# Designing a minibinder for a YbgC/FadM family thioesterase

The target is a YbgC/FadM family acyl-CoA thioesterase from a Pseudomonadota bacterium.

Target sequence: MTNNFKYRIYFEDTDAGGIVYYANYLKFYERARTDFLRSKGISQQQLAIKENLGFVVRRCGIEYISSARLDDEIEVSVVIKEISFTIIKIYQEISIDKKILSTIEVDLVAIDTKKHSPKKISQNLKKLLNV

Starting binder: PSYTREEREATLEPLLDMAEALDDEGDEDIRNLMWALADVDLDSQEAVLAQLDENARVIAEVIERQAQ

Folding the sequences together gives this model.
């Protein structure tokens, strides 16, 4: 499925205790969202350049259930739960062999990258995100 | 009658267009209104109706201020 992406844990991702430092989970979630958009033909760089359109995390809620460790291969899912006229609500999970290690709910707000203010999500973009 | 989420969104969406048209580079009241529109709970009819009233008030004040 093009909504599930794999990443390997390297030393730089871990803390002194040998497990993934909690903040780095946000990094893997973001990489998965970027890879998801790419899989739909959406380049965030081109949106910013050509449409002055970007996305920022307005809020998120993360649950840490169990630890990922050095050399684990994690799977990160991306599920769009809702698209409003300015907000995309996304649910994601990090897992190993279908065992869930973490979950997140993310609210992304569309912004004008020049004005740094909210911007409408176009119907064309909504169609591209429709899976 | 109970309005759907889509009907509530359709009511608010033009207000963002209006705010964008009035956003003359840094009007703080307009910018705050745009973020409030982005944050409104579309699942709450009460919240949407409150946002409509607030938008009408702020927009009217900004228009009057800019005409002076």
């Amino acid at each position: 499925m093009t909504n599930n992406f794999k990443y390997r844990i390297y030393f730089e991702d871990t803390d002194a205790g040998g497990i993934v430092y909690y903040a780095n989970y946000l990094k893997f979630y973001e990489r998965a969202r970027t890879d998801f958009l790419r899989s739909k033909g959406i380049s965030q760089q081109q949106l910013a350049i050509k449409e002055n359109l970007g996305f920022v995390v307005r809020r998120c809620g993360i649950e840490y259930i169990s630890s990922a460790r050095l050399d684990d291969e994690i799977e990160v899912s991306v599920v769009i739960k809702e698209i409003s006229f300015t907000i995309i609500k996304i649910y994601q999970e990090i897992s190993i062999d279908k065992k869930i290690l973490s979950t997140i709910e993310v609210d992304l707000v569309a912004i004008d990258t020049k004005k740094h203010s909210p911007k409408k999500i176009s119907q064309n973009l909504k169609k591209l995100l429709n899976v | 009658p109970s309005y759907t989420r889509e009907e509530r969104e359709a009511t608010l969406e033009p207000l963002l267009d209006m705010a964008e048209a009035l956003d003359d580079e840094g009007d703080e009241d307009i910018r705050n209104l745009m973020w409030a529109l982005a944050d409104v709970d579309l699942d709450s009819q009460e919240a949407v109706l409150a946002q409509l009233d607030e938008n009408a008030r702020v927009i009217a004040e900004v228009i009057e201020r800019q005409a002076q």

Every structure and outcome here is computed rather than measured, with effects judged by comparing predicted interfaces.

## L12A+D17V

Problem: How does the binder fare with L12A+D17V, both in helix 1?

Solution: The predicted effect is strongly negative, and the starting design remains the running best. Originally, binder Leu12 rests against target Phe85, and binder Asp17 forms a salt bridge with target Lys120. The mutant cannot be placed with confidence. Valine has no charge to offer lysine, a possible cause, though alanine also removes hydrophobic surface.

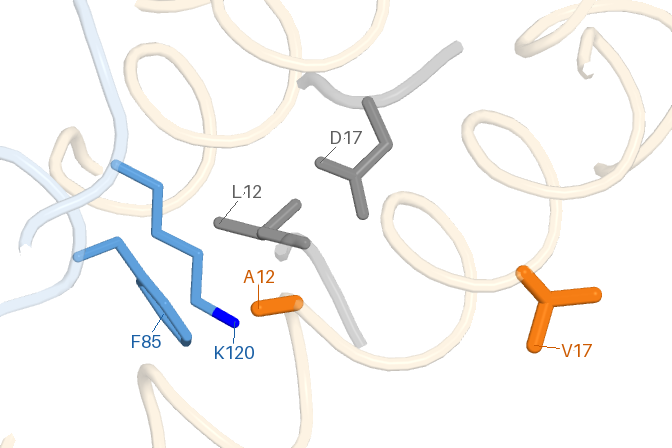
L12A+D17V near target Phe85 and Lys120, with old side chains gray, new ones orange and target residues blue. Dashes in these pictures mark polar contacts in a single prediction; the description keeps to bonds found in a majority of the models.

## P14R+D24E+R31M

Problem: What follows from P14R+D24E+R31M, in helix 1, a loop and helix 2 respectively?

Solution: This mutant outperforms the start in silico and becomes the running best. Binder Arg31 hydrogen-bonds to the backbone of target Lys115; Met31 instead lies against target Ser117, which binder Trp35 now also reaches. A neutral side chain may suit this lysine-rich stretch better. Positions 14 and 24 make no lasting target contact, but could contribute indirectly.

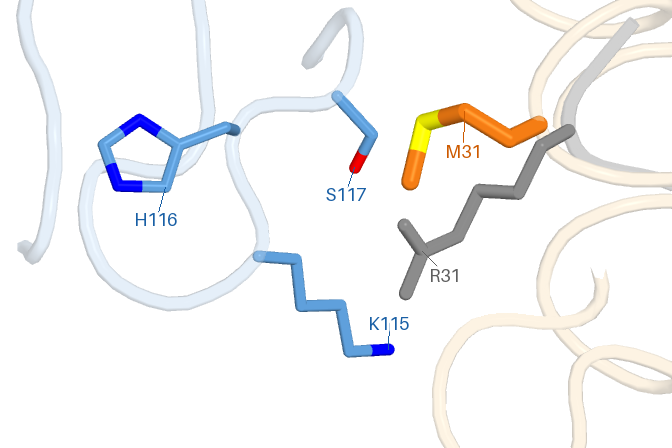
R31M beside target Lys115, His116 and Ser117.

## E9N+L12A

Problem: What happens when E9N+L12A shortens two helix 1 side chains?

Solution: The mutant is expected to be a stronger binder, and both changes carry forward. Binder Asn9 keeps glutamate's contacts with target Ser84 and Phe85, including the hydrogen bond to the Phe85 backbone. Ala12 still touches Phe85, while binder Leu16 gains contacts with target Pro118, Lys119 and Lys120. Shorter side chains may let the helix settle closer. Since Ala12 is tolerated here, D17V becomes the likelier cause of the first mutant's loss.

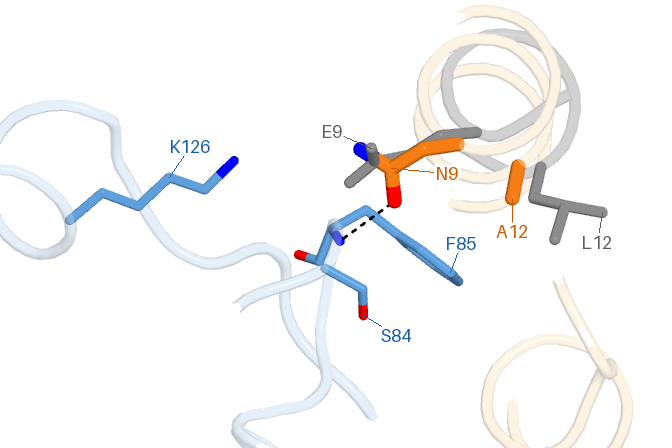
E9N+L12A with target Ser84, Phe85 and Lys126.

## N9S+L42M

Problem: How does N9S+L42M, in helix 1 and the loop after helix 2, compare with the running best?

Solution: It is much less likely to bind, by the model, and is dropped. Binder Asn9 and Leu42 both touch target Phe85 beforehand; afterwards, no reliable arrangement emerges. Serine may be too short for the backbone hydrogen bond, or flexible methionine may fit less snugly than leucine.

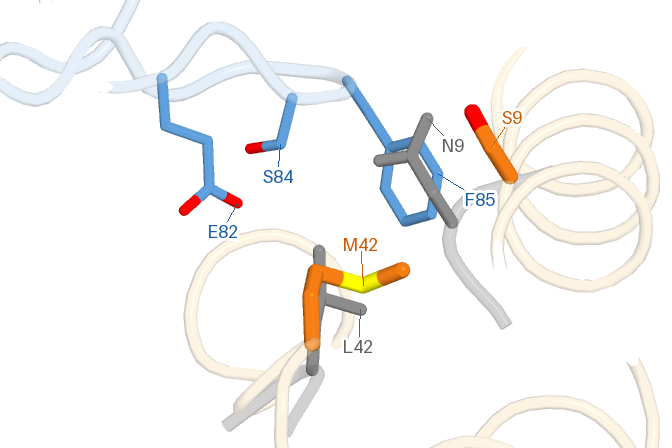
N9S+L42M with target Glu82, Ser84 and Phe85.

## A12L+M31Y

Problem: What does A12L+M31Y do, restoring leucine in helix 1 and adding a ring to helix 2?

Solution: It underperforms in silico, so the running best stands. Binder position 12 still meets target Phe85, and Tyr31, like methionine, meets target His116 and Ser117. However, binder Leu16 loses target Pro118, and binder Trp35 loses target Ser117. Added bulk at either site may hold these neighbors away.

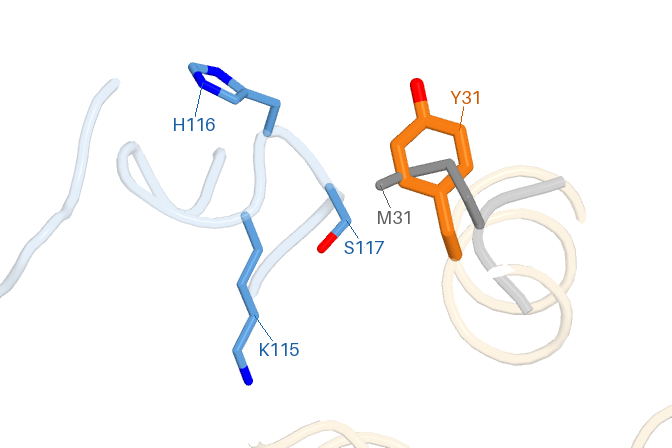
M31Y beside target Lys115, His116 and Ser117.

## R5K+A38M+D39Q

Problem: Does R5K+A38M+D39Q, spanning helices 1 and 2, help or hurt?

Solution: A far weaker binder is expected, and the changes are discarded. In the running best, binder Arg5 pairs with target Glu82, Ala38 touches target Pro118, and Asp39 forms salt bridges with target Arg58 and Arg59. The mutant's placement is uncertain. Lysine keeps its charge, but methionine may crowd the proline, and glutamine cannot balance the arginines.

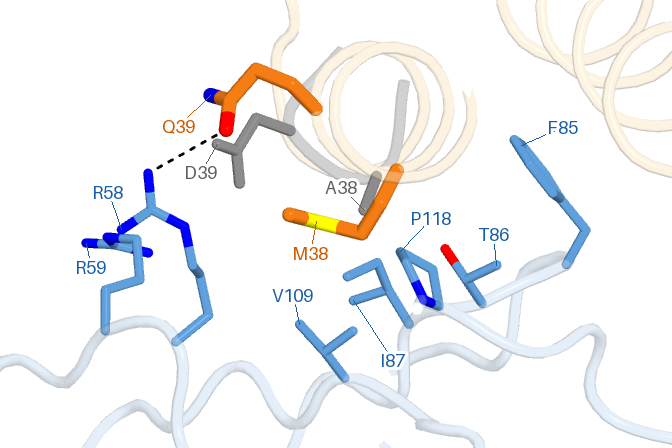
A38M+D39Q with target Arg58, Arg59, Phe85 and Pro118.

## M31L+W35R

Problem: What is the effect of M31L+W35R in helix 2?

Solution: The predicted effect is sharply negative, and neither change is kept. Binder Trp35 covers target Arg58, Val109, Ile111, Ser117 and Pro118 and hydrogen-bonds to the His116 backbone, with binder Met31 alongside. The model finds no convincing fit for the mutant. Arginine probably suits this largely hydrophobic patch poorly and may repel Arg58; leucine's share is unknown.

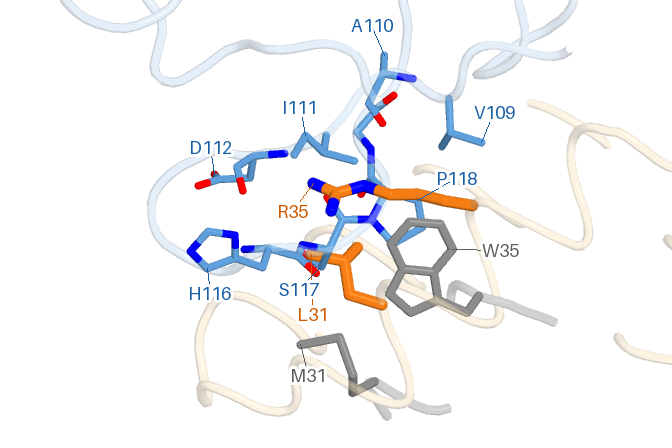
M31L+W35R laid onto the earlier design's pose, with target Val109, Ile111, His116, Ser117 and Pro118.

## R5Q+E13D+L16P

Problem: How does helix 1 respond to R5Q+E13D+L16P?

Solution: The mutant underperforms badly in silico and is set aside. Binder Arg5 and Glu13 normally pair with target Glu82 and Lys120, while Leu16 touches target Phe85, Pro118, Lys119 and Lys120. No dependable complex is predicted after the changes. Proline probably disrupts the helix, glutamine removes a charge, and aspartate shortens the reach toward Lys120.

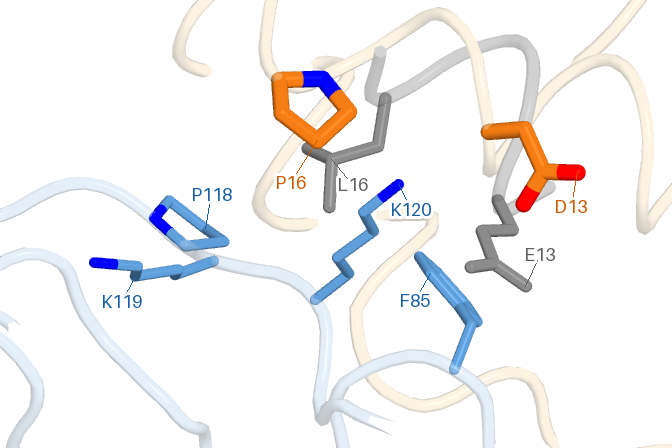
E13D+L16P laid onto the earlier design's pose, with target Phe85, Pro118, Lys119 and Lys120.

## D17F+M31H+D39Q

Problem: Where does D17F+M31H+D39Q, in helices 1 and 2, leave the design?

Solution: Binding becomes far less likely, by the model, and the running best stays. The mutant has no well-defined position on the target. Replacing binder Asp17 and Asp39 removes charged partners for target Lys120, Arg58 and Arg59, a plausible explanation. Histidine may also fit target His116 and Ser117 less well than Met31.

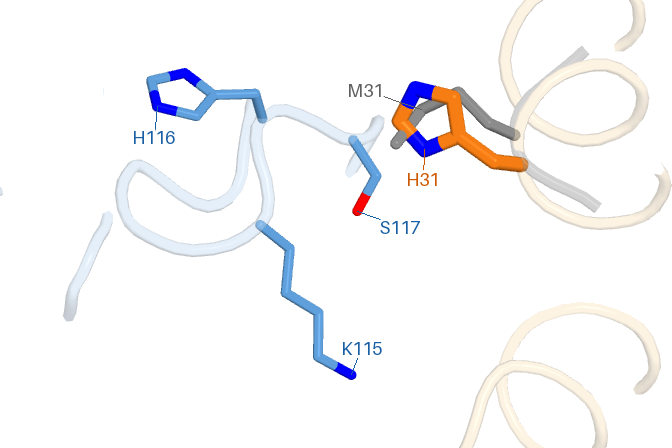
M31H beside target Lys115, His116 and Ser117.

## E13Q+L16V+L37F

Problem: What comes of E13Q+L16V in helix 1, together with L37F in helix 2?

Solution: This mutant is expected to be a much weaker binder and goes no further. Binder Glu13, Leu16 and Leu37 all border target Phe85, and their replacements leave the docking unresolved. Glutamine forfeits the salt bridge to target Lys120, valine shortens a central contact, and phenylalanine may overfill the space beside Phe85.

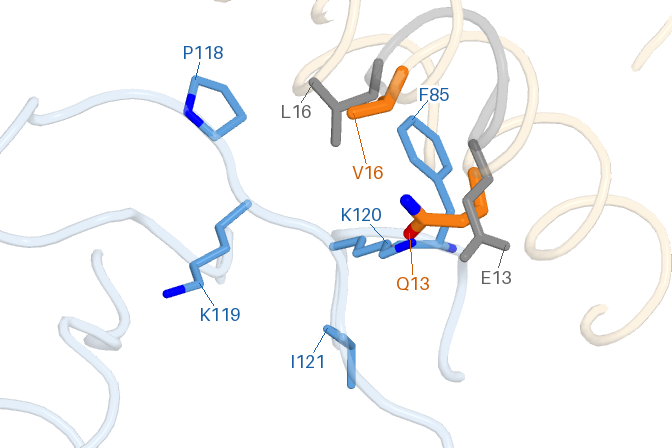
E13Q+L16V laid onto the earlier design's pose, with target Phe85, Pro118, Lys119 and Lys120.

## L16M+L37I+D39A

Problem: How does L16M+L37I+D39A, across the same two helices, perform?

Solution: It underperforms by a wide margin in silico and is not kept. Binder Met16 retains target Phe85 and Pro118 but loses Lys119 and Lys120. Ile37 only grazes Phe85, and Ala39 gives up both arginine salt bridges, scarcely reaching target Arg58. Binder Trp35 also loses Arg58, and Leu42 loses Phe85, suggesting that the whole interface loosens.

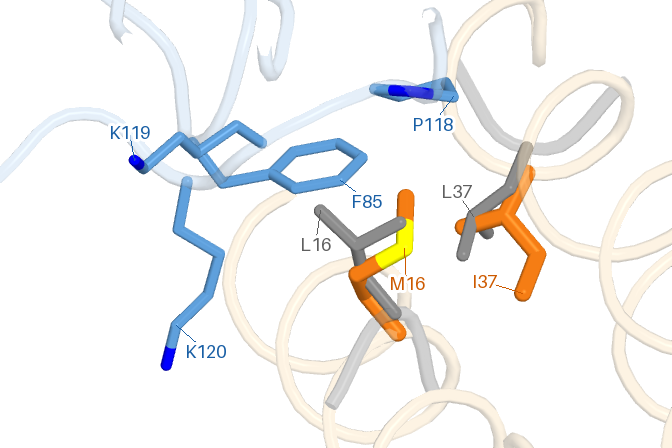
L16M+L37I with target Phe85, Pro118, Lys119 and Lys120.

## M31Y+A38F

Problem: What happens when M31Y+A38F adds two aromatic rings to helix 2?

Solution: The predicted effect is heavily negative, leaving the running best unchanged. Binder Met31 lies on target His116 and Ser117, and Ala38 on target Pro118, but the mutant yields no trustworthy complex. Tyr31 kept its contacts in A12L+M31Y, so crowding by Phe38 is the likelier problem.

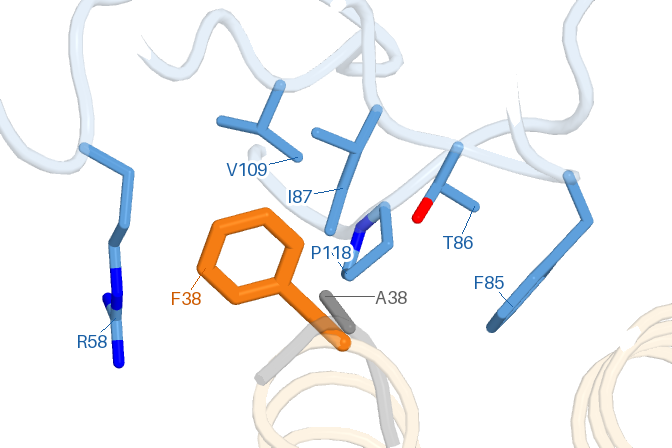
A38F with target Arg58, Phe85, Ile87, Val109 and Pro118.

## R5H+A38L

Problem: What is the result of R5H+A38L, in helices 1 and 2?

Solution: By the model, the mutant is much less likely to bind, so it is dropped. Its orientation on the target is uncertain. Histidine, shorter and mostly neutral, is a poor substitute for binder Arg5 opposite target Glu82. Leucine, like methionine and phenylalanine, may exceed the room binder Ala38 has against target Pro118.

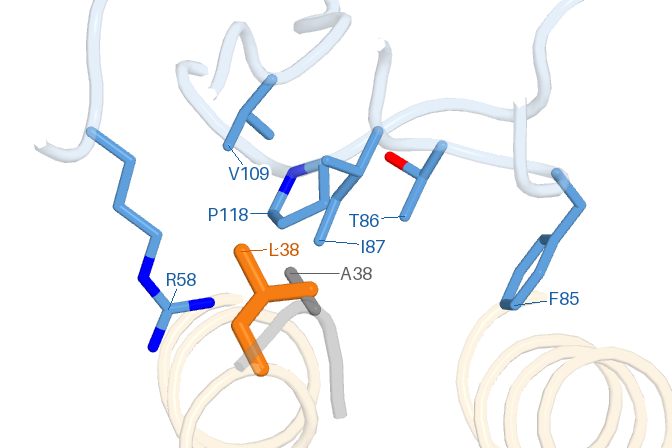
A38L with target Arg58, Phe85, Ile87, Val109 and Pro118.

## R5E+A12M+M31R

Problem: How does the binder fare with R5E+A12M in helix 1 and M31R in helix 2?

Solution: Expect a far weaker binder; the running best holds. Binder Glu5 loses the salt bridge to target Glu82, as their like charges would suggest. Met12 still touches target Phe85, but binder Leu37 no longer does. Arg31 trades packing on target His116 and Ser117 for its original hydrogen bond to the Lys115 backbone.

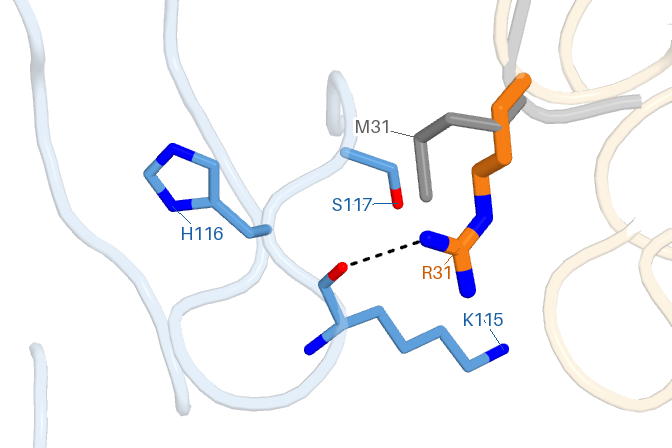
M31R beside target Lys115, His116 and Ser117.

## L37I+Q66R

Problem: What does L37I+Q66R, in helices 2 and 3, do?

Solution: The predicted effect is positive, making this the running best. Binder Ile37 keeps leucine's hydrophobic contact with target Phe85, position 66 has no stable target contact, and binder Leu16 stops touching target Lys120. These contacts do not explain the gain. They do suggest that L37I was not the main liability in L16M+L37I+D39A.

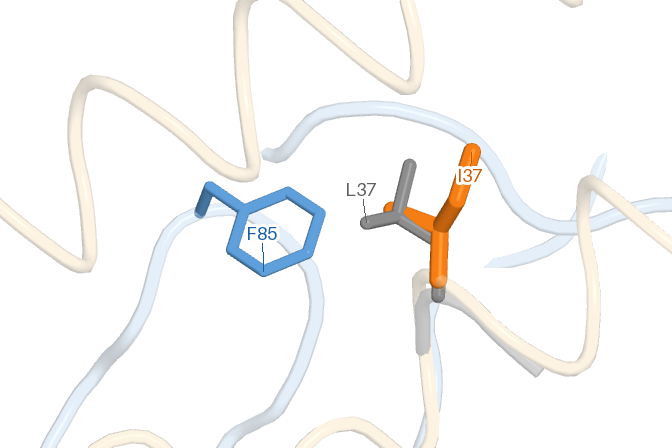
L37I beside target Phe85.

## N9D+D23L

Problem: What follows from N9D+D23L, in helix 1 and the loop after it?

Solution: The mutant underperforms severely in silico and is discarded. Binder Asp9 loses asparagine's contacts with target Ser84 and Phe85, including the backbone hydrogen bond. Leu23 gives up aspartate's salt bridge to target Lys115, only brushing it and Ser117, and binder Trp35 loses Ser117. Aspartate at position 9 may lack both asparagine's hydrogen-bond donor and glutamate's reach.

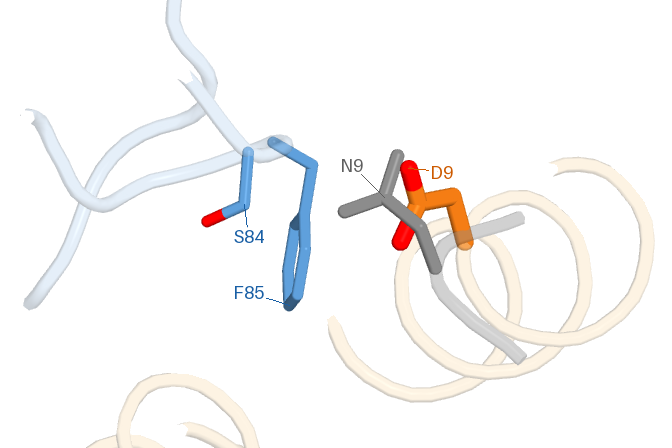
N9D beside target Ser84 and Phe85.

## Y3M+D23L+L52A

Problem: How does Y3M+D23L+L52A, in two loops and helix 3, compare?

Solution: It is more likely to bind, by the model, and becomes the running best. Binder Leu23 replaces the salt bridge with packing against target Lys115, probably along its hydrocarbon stem. Positions 3 and 52 make no persistent target contact, and binder Glu20 approaches the like-charged target Asp112. The source of the gain is unclear, but tolerance of Leu23 points to N9D as the previous mutant's likelier liability.

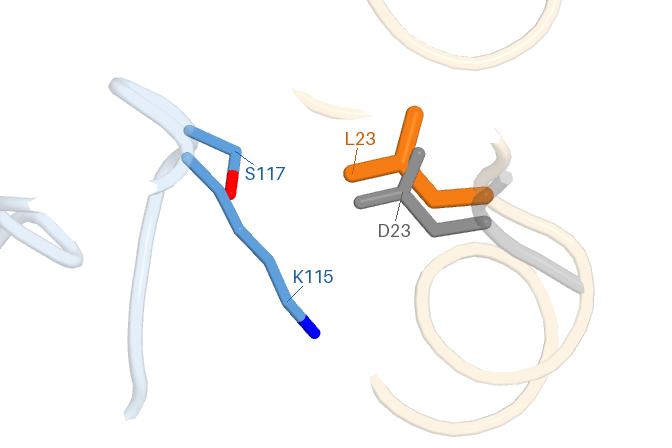
D23L beside target Lys115 and Ser117.

## The overall best design

The best design combines P14R+D24E+R31M, E9N+L12A, L37I+Q66R and Y3M+D23L+L52A. It far outperforms the start in silico, with a confidently predicted interface.

Final binder: PSMTREERNATAERLLDMAEALLEEGDEDIMNLMWAIADVDLDSQEAVLAQADENARVIAEVIERRAQ

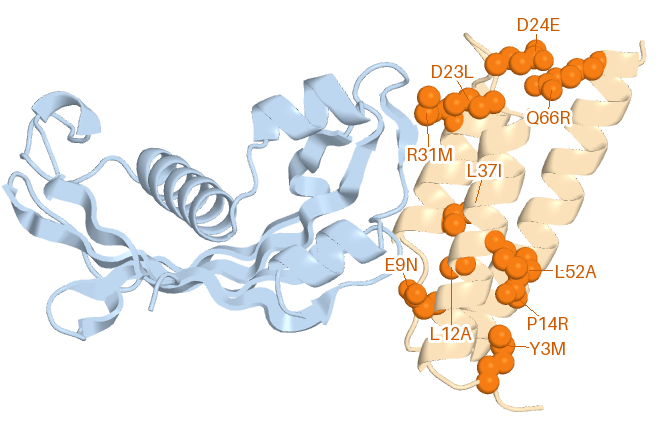
The final complex, with the target pale blue, the binder pale orange and side chains that differ from the start as orange spheres.

## What this target wants

The predictions favor surrounding target Phe85 with closely fitted hydrophobic side chains: binder Ala12, Leu16, Ile37 and Leu42. Binder Asn9 adds a hydrogen bond to its backbone. Around target Val109, Ile111 and His116 to Pro118, they favor a broad aromatic at binder position 35, flexible methionines at 31 and 34, and a small residue at 38.

They also favor complementary charges: binder Arg5 opposite target Glu82, Glu13 and Asp17 opposite Lys120, and Asp39 opposite Arg58 and Arg59. The salt bridge to target Lys115 appears dispensable.

Because the changes come in groups, individual roles remain inferences. The predictions argue against neutralizing the other charge pairs, enlarging Ala38, placing serine or aspartate at 9, putting proline at 16, or burying a charge in place of Trp35.